Minibinder variants against a Hymenobacter acyl-CoA thioester hydrolase

The target is an acyl-CoA thioester hydrolase from Hymenobacter, possibly a single domain of it.

Target sequence: METPSAAAFRFSRLLTVQPQDIDELNHVNNVQYVRWVQDTAGAHWLTAYPPGEREQYIWVVREHRVQYRHPALLGEELRCTTWIGEVRGAQCQRFVRIERAQDGKLLCEAETQWVLLDPATKRPVRIEADVVARLWGPV

Starting binder sequence: MRKYVRLRMKKGGKDYDLRIVYDSDDKSLFFYYYIDGEQKVKLKVDLRKNSLKQVVKKLKKEFEKKGLNLKEFISEEELEKTLKKLVESAQ

Backbone model:
Amino acid sequence: METPSAAAFRFSRLLTVQPQDIDELNHVNNVQYVRWVQDTAGAHWLTAYPPGEREQYIWVVREHRVQYRHPALLGEELRCTTWIGEVRGAQCQRFVRIERAQDGKLLCEAETQWVLLDPATKRPVRIEADVVARLWGPV
Amino acid sequence: MRKYVRLRMKKGGKDYDLRIVYDSDDKSLFFYYYIDGEQKVKLKVDLRKNSLKQVVKKLKKEFEKKGLNLKEFISEEELEKTLKKLVESAQ
């Protein structure tokens, strides 16, 4: 009897380093990496919850842990990959890796603690199993 | 704390996708089964009231209600083994 295989889900997107990303020191601004981390998480969320469905959810960041490994250079194409770790109560652990697309060099990696809020009360609310199931990407 | 596993199989030109969530705080297993992106089965079973063998039996019955056969996707033995690993991973 054939058995189904376990599937890991990771969401990836590409971006190119723009002139506005570069600091006066000719390096990508460190705050810009955090923006890319959040944008990559947002892009994944949009694939999991299209307009009309996702408006009932408010997510806020509790913390980012960001490690800068190597600088990105103007014009480089970057592959940003994200996946979900542990989900506990109202809190969701998310990982992001930012790599140079050309050679796979790790430039930045992050762990973000996201918190789900009730849109009416703005207080943390439990992440239910159906949300967890959807966070593995679109069906 | 929640743990999860996703099981996938392509068979006869169709995409079968079973997503299983274990919630260790609620002691419950949740099942979401899709064929070609359409949800066919949704089930929650409380492990405080059911053994893993009973969970597999309940899921089998839920498949049957929808005109589906669980054994065409996964054997009951393999499913039970997968559930045991999932529940143990949360300890």
């Amino acid at each position: 009897m054939e058995t189904p295989s376990a599937a890991a889900f990771r969401f990836s997107r590409l971006l190119t380093v723009q002139p506005q990303d570069i600091d006066e020191l000719n390096h990508v601004n460190n705050v810009q990496y955090v923006r890319w981390v959040q944008d990559t998480a947002g892009a994944h969320w949009l694939t999991a919850y299209p307009p009309g469905e996702r408006e009932q959810y408010i997510w806020v960041v509790r913390e980012h842990r960001v490690q800068y490994r190597h600088p990105a250079l103007l014009g480089e194409e970057l592959r940003c990959t994200t996946w979900i770790g542990e989900v506990r109560g109202a809190q969701c652990q998310r990982f992001v890796r930012i790599e140079r697309a050309q050679d796979g060099k790790l430039l930045c990696e992050a762990e973000t603690q996201w918190v789900l809020l009730d849109p009416a009360t703005k207080r943390p609310v439990r992440i239910e199993a159906d949300v967890v199931a959807r966070l593995w990407g679109p069906v | 704390m929640r743990k999860y596993v996703r099981l996938r199989m392509k068979k006869g030109g169709k995409d079968y996708d079973l997503r299983i969530v274990y919630d260790s705080d609620d002691k419950s297993l949740f099942f979401y089964y899709y064929i070609d992106g359409e949800q066919k089965v949704k089930l929650k079973v409380d492990l405080r009231k059911n053994s893993l063998k009973q969970v597999v039996k309940k899921l089998k019955k839920e498949f049957e209600k929808k005109g589906l056969n669980l054994k065409e996707f996964i054997s009951e033995e393999e499913l039970e083994k997968t559930l045991k690993k999932l529940v143990e991973s949360a300890q």

All structures and effects on binding here come from computational prediction, and none is measured.

Variant 1. Per the model, the binder change Arg6Ala probably leaves recognition of the target intact. On the binder's first strand, Arg6 makes a backbone-to-backbone hydrogen bond with target Ala7 and rests against target Trp136. Alanine keeps both contacts, which suggests that the long, charged side chain adds little here. The starting design remains the parent sequence, the best so far and the basis for the next change.

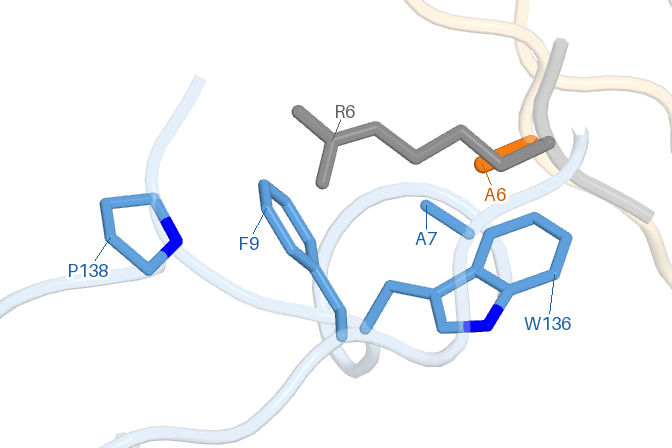
Arg6Ala, with the old side chain in gray, the new one in orange, and target Ala7, Phe9, Trp136 and Pro138 in blue. In every panel, a dashed line is a polar contact in that particular model; a bond that most other predictions lack is treated as absent in the text.

Variant 2. Note on Met9Tyr: predicted binding goes down. Met9, also on the first strand, lies against Glu2 and Pro4 in the target's N-terminal loop. With tyrosine the binder cannot be placed reliably, so its new contacts are unknown. A rigid ring may fit this spot less well than flexible methionine, which is kept.

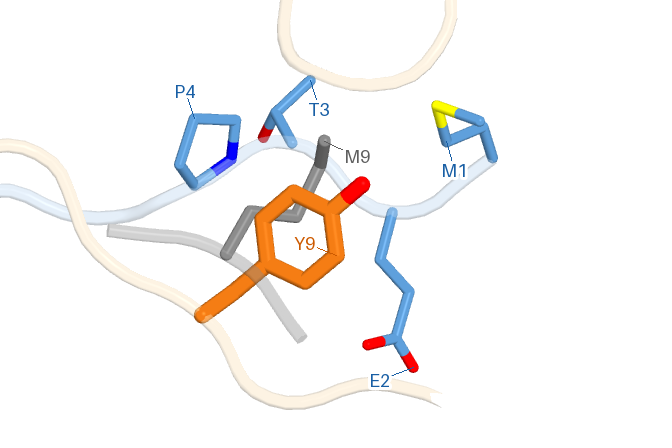
Met9Tyr beside target Met1, Glu2, Thr3 and Pro4.

Variant 3. I'd call Tyr32His a predicted loser for binding the target. From the binder's third strand, Tyr32 covers Ala129, Asp130 and Ala133 on a target helix and hydrogen-bonds to the backbone of Asp130. The histidine variant yields no dependable model of the complex, perhaps because the smaller, more polar ring cannot span the same patch. Tyr32 stays.

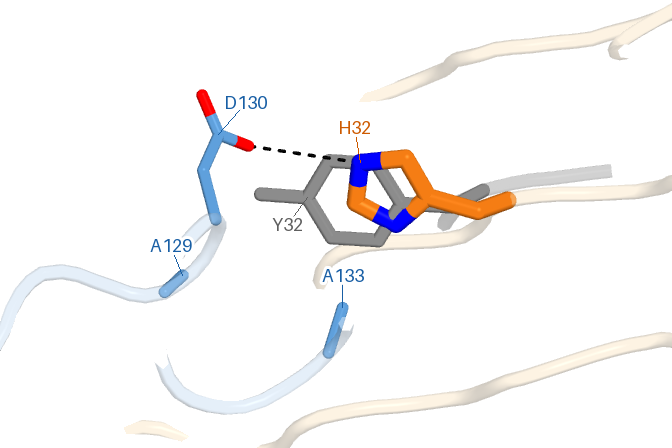
Tyr32His with target Ala129, Asp130 and Ala133.

Variant 4. Relative to the parent sequence, Tyr4Leu leaves the modelled association with the target about the same. This first-strand tyrosine hydrogen-bonds to the backbone of target Ile84 and touches target Trp136. Leucine gives up the bond but contacts both Val132 and Trp136 of the target, plausibly an even trade. The change is not carried forward.

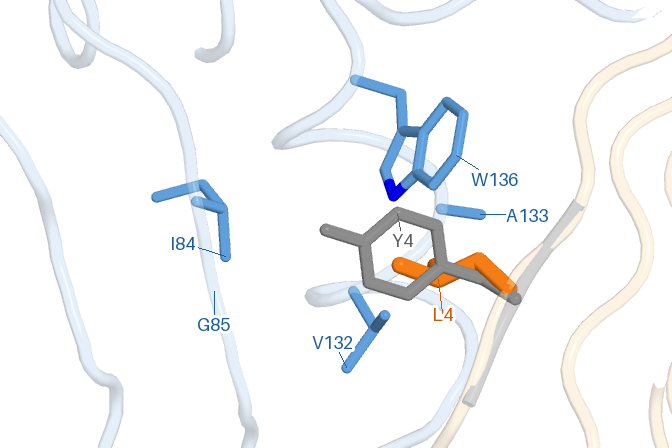
Tyr4Leu among target Ile84, Gly85, Val132 and Trp136.

Variant 5. Per the model, Lys71Glu probably has little effect on recognition of the target. Neither residue makes a lasting contact with the target from this binder loop, which may be why reversing the charge is tolerated. The parent sequence keeps Lys71.

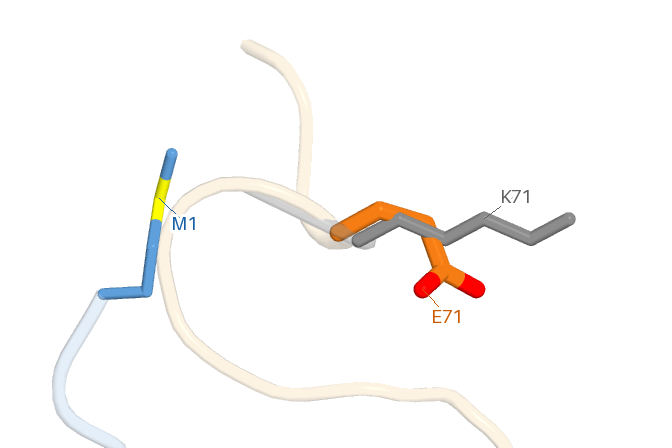
Lys71Glu shown with target Met1.

Variant 6. Note on Arg2Leu: predicted binding goes up sharply. On the first strand, Arg2 forms a salt bridge with target Glu128 and a hydrogen bond to the backbone of target Ile127, but it also sits near the positive charge of target Arg126. Leucine retains the backbone pairing and packing with target Val87 and settles against target Ile127 and Val132. Filling this nonpolar patch and removing the repulsion likely outweigh the lost polar contacts. Elsewhere, target Asp130 gains a hydrogen bond from binder Tyr32 and a salt bridge with binder Lys42. This variant becomes the parent sequence.

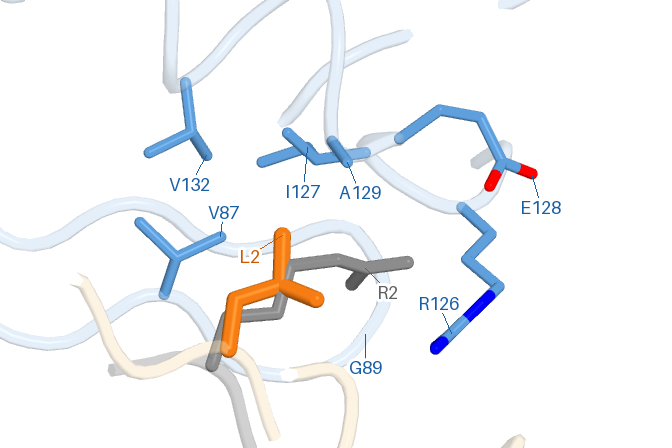
Arg2Leu with target Val87, Arg126, Ile127, Glu128 and Val132.

Variant 7. I'd expect Phe30Leu to be a loser for binding the target. Both side chains reach from the third strand to target Ala129, so the contacts alone do not explain the drop. A flat ring may cover that small residue more fully. Phe30 is retained.

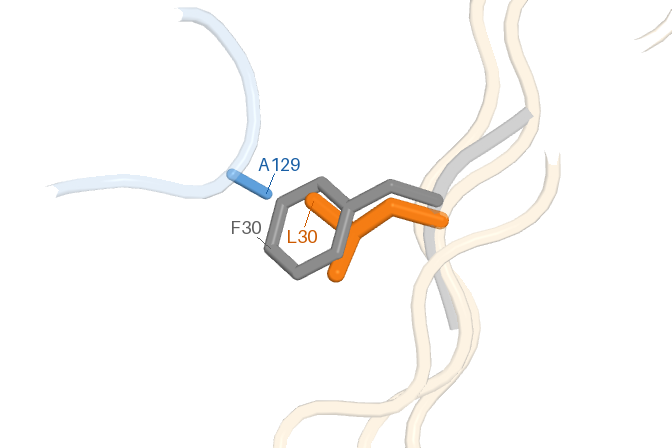
Phe30Leu next to target Ala129.

Variant 8. Relative to the parent sequence, Tyr32Glu greatly weakens the predicted association with the target. Glutamate touches only target Ala133, losing tyrosine's packing against target Ala129 and Asp130 and its hydrogen bonds to the latter. The salt bridge from binder Lys42 to Asp130 also disappears. Placing a negative charge near that aspartate probably compounds the loss of the ring, and the change is dropped.

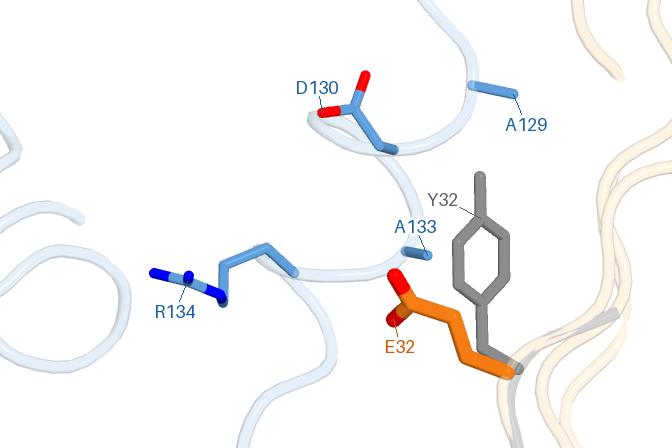
Tyr32Glu facing target Ala129, Asp130, Ala133 and Arg134.

Variant 9. Per the model, Lys11Arg probably leaves recognition of the target as it is. Either side chain at this first-strand position only grazes target Glu2, and the positive charge is conserved, so little seems to differ at the interface. Lys11 stays.

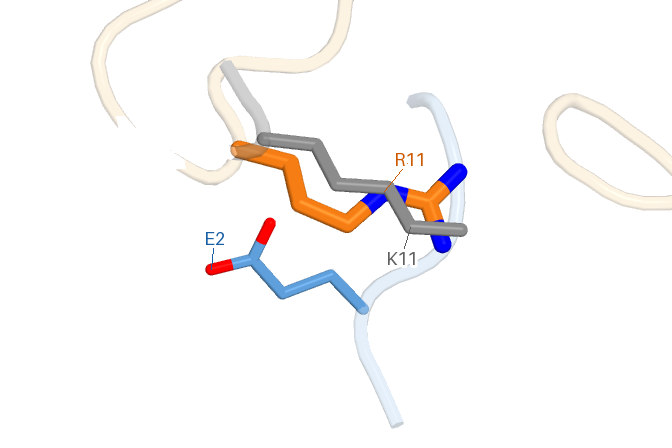
Lys11Arg near target Glu2.

Variant 10. Note on Asp23Trp: computed binding goes down steeply. On the binder's second strand, Asp23 forms a salt bridge with target Arg126, although it also lies near the negative charge of target Glu128. With tryptophan the binder's placement becomes uncertain. The lost charge pair, the added bulk or both could be responsible. Asp23 is kept.

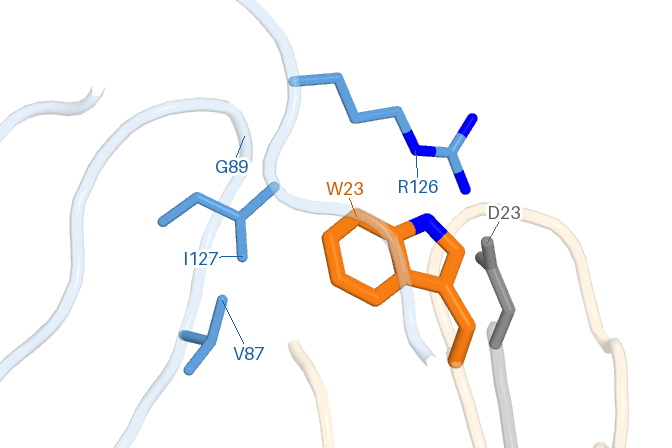
Asp23Trp with target Val87, Gly89, Arg126 and Ile127.

Variant 11. I'd call Tyr32Phe a loser for binding the target, going by the prediction. The ring still covers target Ala129, Asp130 and Ala133, but without the hydroxyl the hydrogen bonds to Asp130 are gone, as is the salt bridge from binder Lys42. Taken with the histidine and glutamate variants, this suggests that the site favors both a large ring and a hydrogen-bond donor at its tip. Tyr32 remains.

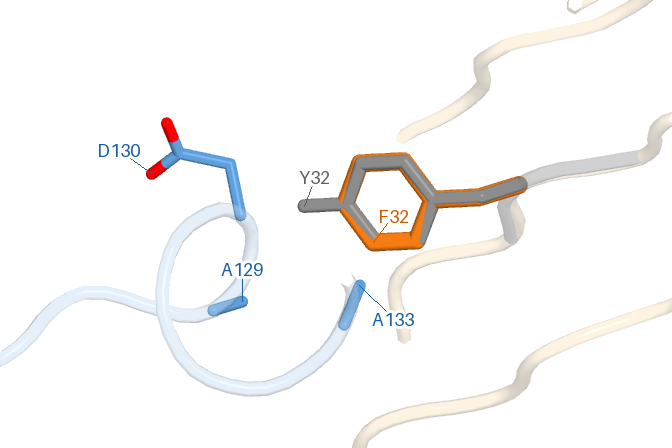
Tyr32Phe alongside target Ala129, Asp130 and Ala133.

Variant 12. Relative to the parent sequence, Leu7Val weakens the modelled association with the target. Leu7 on the first strand spans target Pro4 and Ala6, whereas valine reaches only Pro4. Binder Arg8 also loses its packing against target Ala7, and binder Ile74 its contact with Pro4. The shorter side chain appears to support the target's N-terminal loop less well, and it is not adopted.

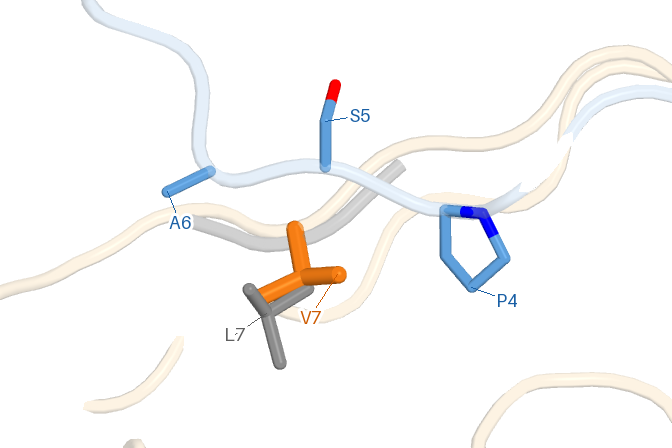
Leu7Val beside target Pro4, Ser5 and Ala6.

Variant 13. Per the model, Phe73Asn probably impairs recognition of the target. Phe73 extends from a binder loop onto target Pro4, a common pairing of an aromatic ring with proline. The small, polar asparagine holds no stable contact. Binder Met9 also comes away from target Thr3 and Pro4, and binder Arg8 from target Ala7, so the ring may help seat this whole stretch. Phe73 stays.

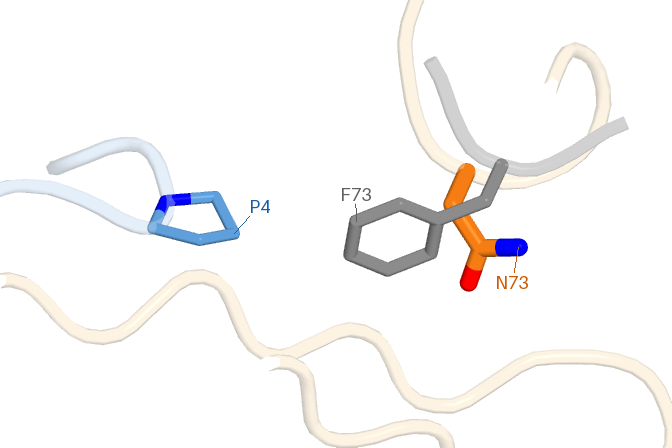
Phe73Asn with target Pro4.

Variant 14. Note on Tyr4Ala: predicted binding goes up. In the parent sequence, Tyr4 hydrogen-bonds to the backbones of target Ile84 and Gly85 and lies against target Ile84, Val132 and Trp136. Alanine keeps only the Trp136 contact, so its own interactions do not explain the gain. Removing the ring may let its neighbors settle: binder Val21 now meets target Val132, binder Arg6 bonds to the backbone of target Pro138, and binder Arg19 shifts its packing from target Trp136 to Gly137. Leucine also removes the ring and is neutral, but it is larger than alanine and that comparison has Arg2 in place. The alanine variant becomes the parent sequence.

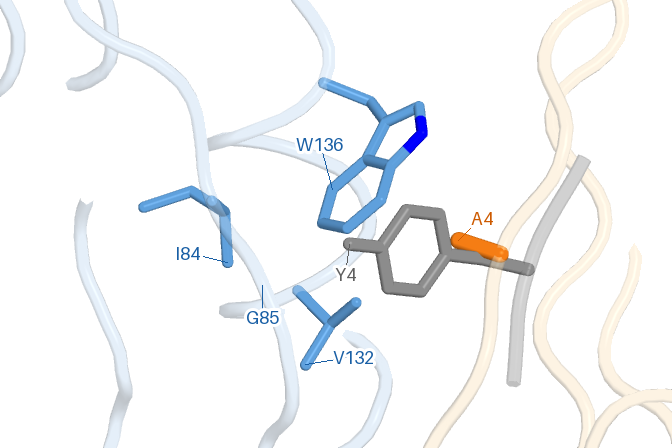
Tyr4Ala among target Ile84, Gly85, Val132 and Trp136.

Variant 15. I'd call Ala4Ile+Gly37Val+Glu72Tyr a predicted winner for binding the target. Ile4 adds target Val132 to the existing Trp136 contact. In a binder loop, Gly37 only brushes target Val139, while valine rests against both Pro138 and Val139. Binder position 72, in another loop, has no persistent target contact before or after. Nearby backbone bonds also rearrange, with binder Arg6 switching from target Pro138 to Ala8. Extra nonpolar packing is a plausible cause of the gain, but no single change can be credited. All three enter the parent sequence.

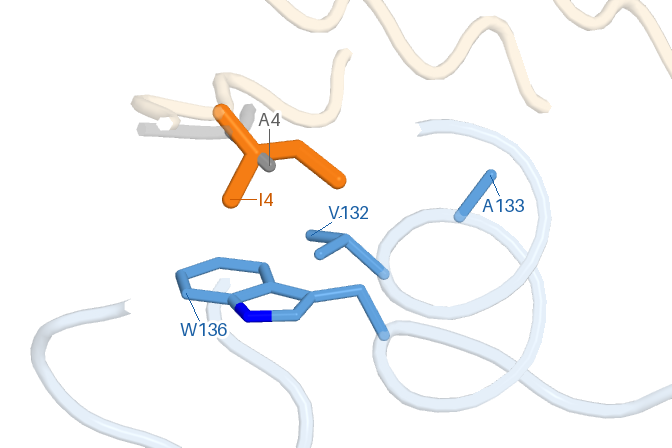
Ala4Ile with target Val132, Ala133 and Trp136.

Variant 16. Relative to the parent sequence, Phe30Ile weakens the computed association with the target. Isoleucine still touches target Ala129, and the shifts elsewhere are mixed: binder Tyr34 gains target Val139, for example, while binder Val37 loses target Pro138. The contacts give no clear cause, though the similar result with leucine points to a preference for the aromatic ring. Phe30 is kept.

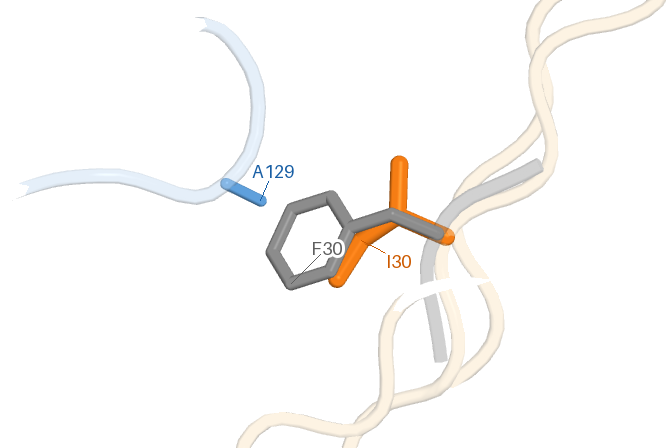
Phe30Ile next to target Ala129.

Variant 17. Per the model, Arg19Trp probably impairs recognition of the target severely. From the second strand, Arg19 hydrogen-bonds to the backbones of target Ala133 and Pro138 and lies along target Trp136 and Gly137. The tryptophan variant gives no trustworthy arrangement of the two chains. Its rigid ring presumably cannot reproduce arginine's reach to several backbone carbonyls. Arg19 stays.

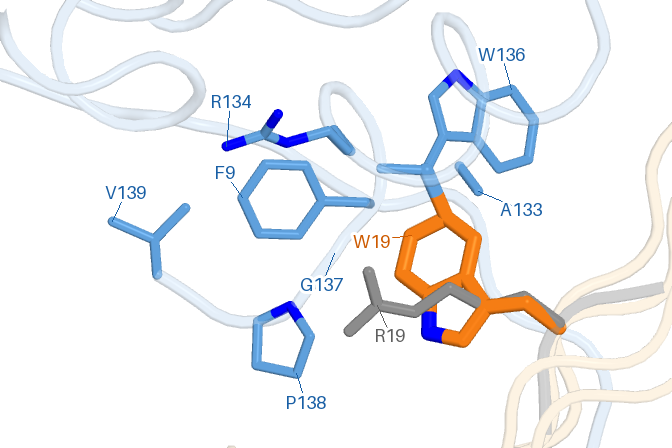
Arg19Trp with target Ala133, Trp136, Gly137 and Pro138.

The best design overall is variant 15, which carries Arg2Leu+Tyr4Ile+Gly37Val+Glu72Tyr relative to the start. It is predicted to bind far better than the starting design, and its interface is modelled with confidence.

Final binder sequence: MLKIVRLRMKKGGKDYDLRIVYDSDDKSLFFYYYIDVEQKVKLKVDLRKNSLKQVVKKLKKEFEKKGLNLKYFISEEELEKTLKKLVESAQ

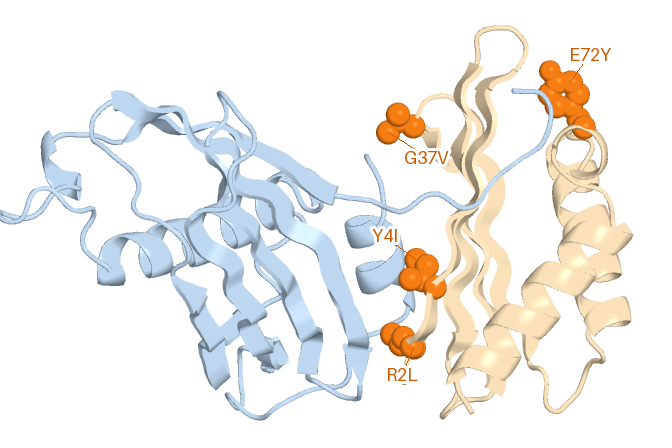
The whole final complex, with the target in pale blue, the binder in pale orange and the side chains that differ from the start as orange spheres.

The predictions favor a binder whose first strand pairs with the backbone of target Val87, Ser5 and Ala7 and presents a nonpolar side chain, leucine at position 2, to target Val87, Ile127 and Val132. With Leu2 present, binder position 4 does better as alanine than as tyrosine, and isoleucine there is supported only together with Val37 and Tyr72. Around target Pro4, the favored binder residues are the hydrophobic Leu7, Met9 and Phe73.

Along the target's C-terminal helix and its flanking loops, the predictions favor binder Phe30 over target Ala129, binder Tyr32 with its hydroxyl at target Asp130, binder Asp23 paired with target Arg126, and binder Arg19 donating hydrogen bonds to the target backbone. Binder positions 6, 11 and 71 tolerate the changes tried. The choices predicted to cost binding are arginine at 2, valine at 7, tyrosine at 9, tryptophan at 19 or 23, branched aliphatic residues at 30, asparagine at 73, and every tested replacement for Tyr32, especially glutamate.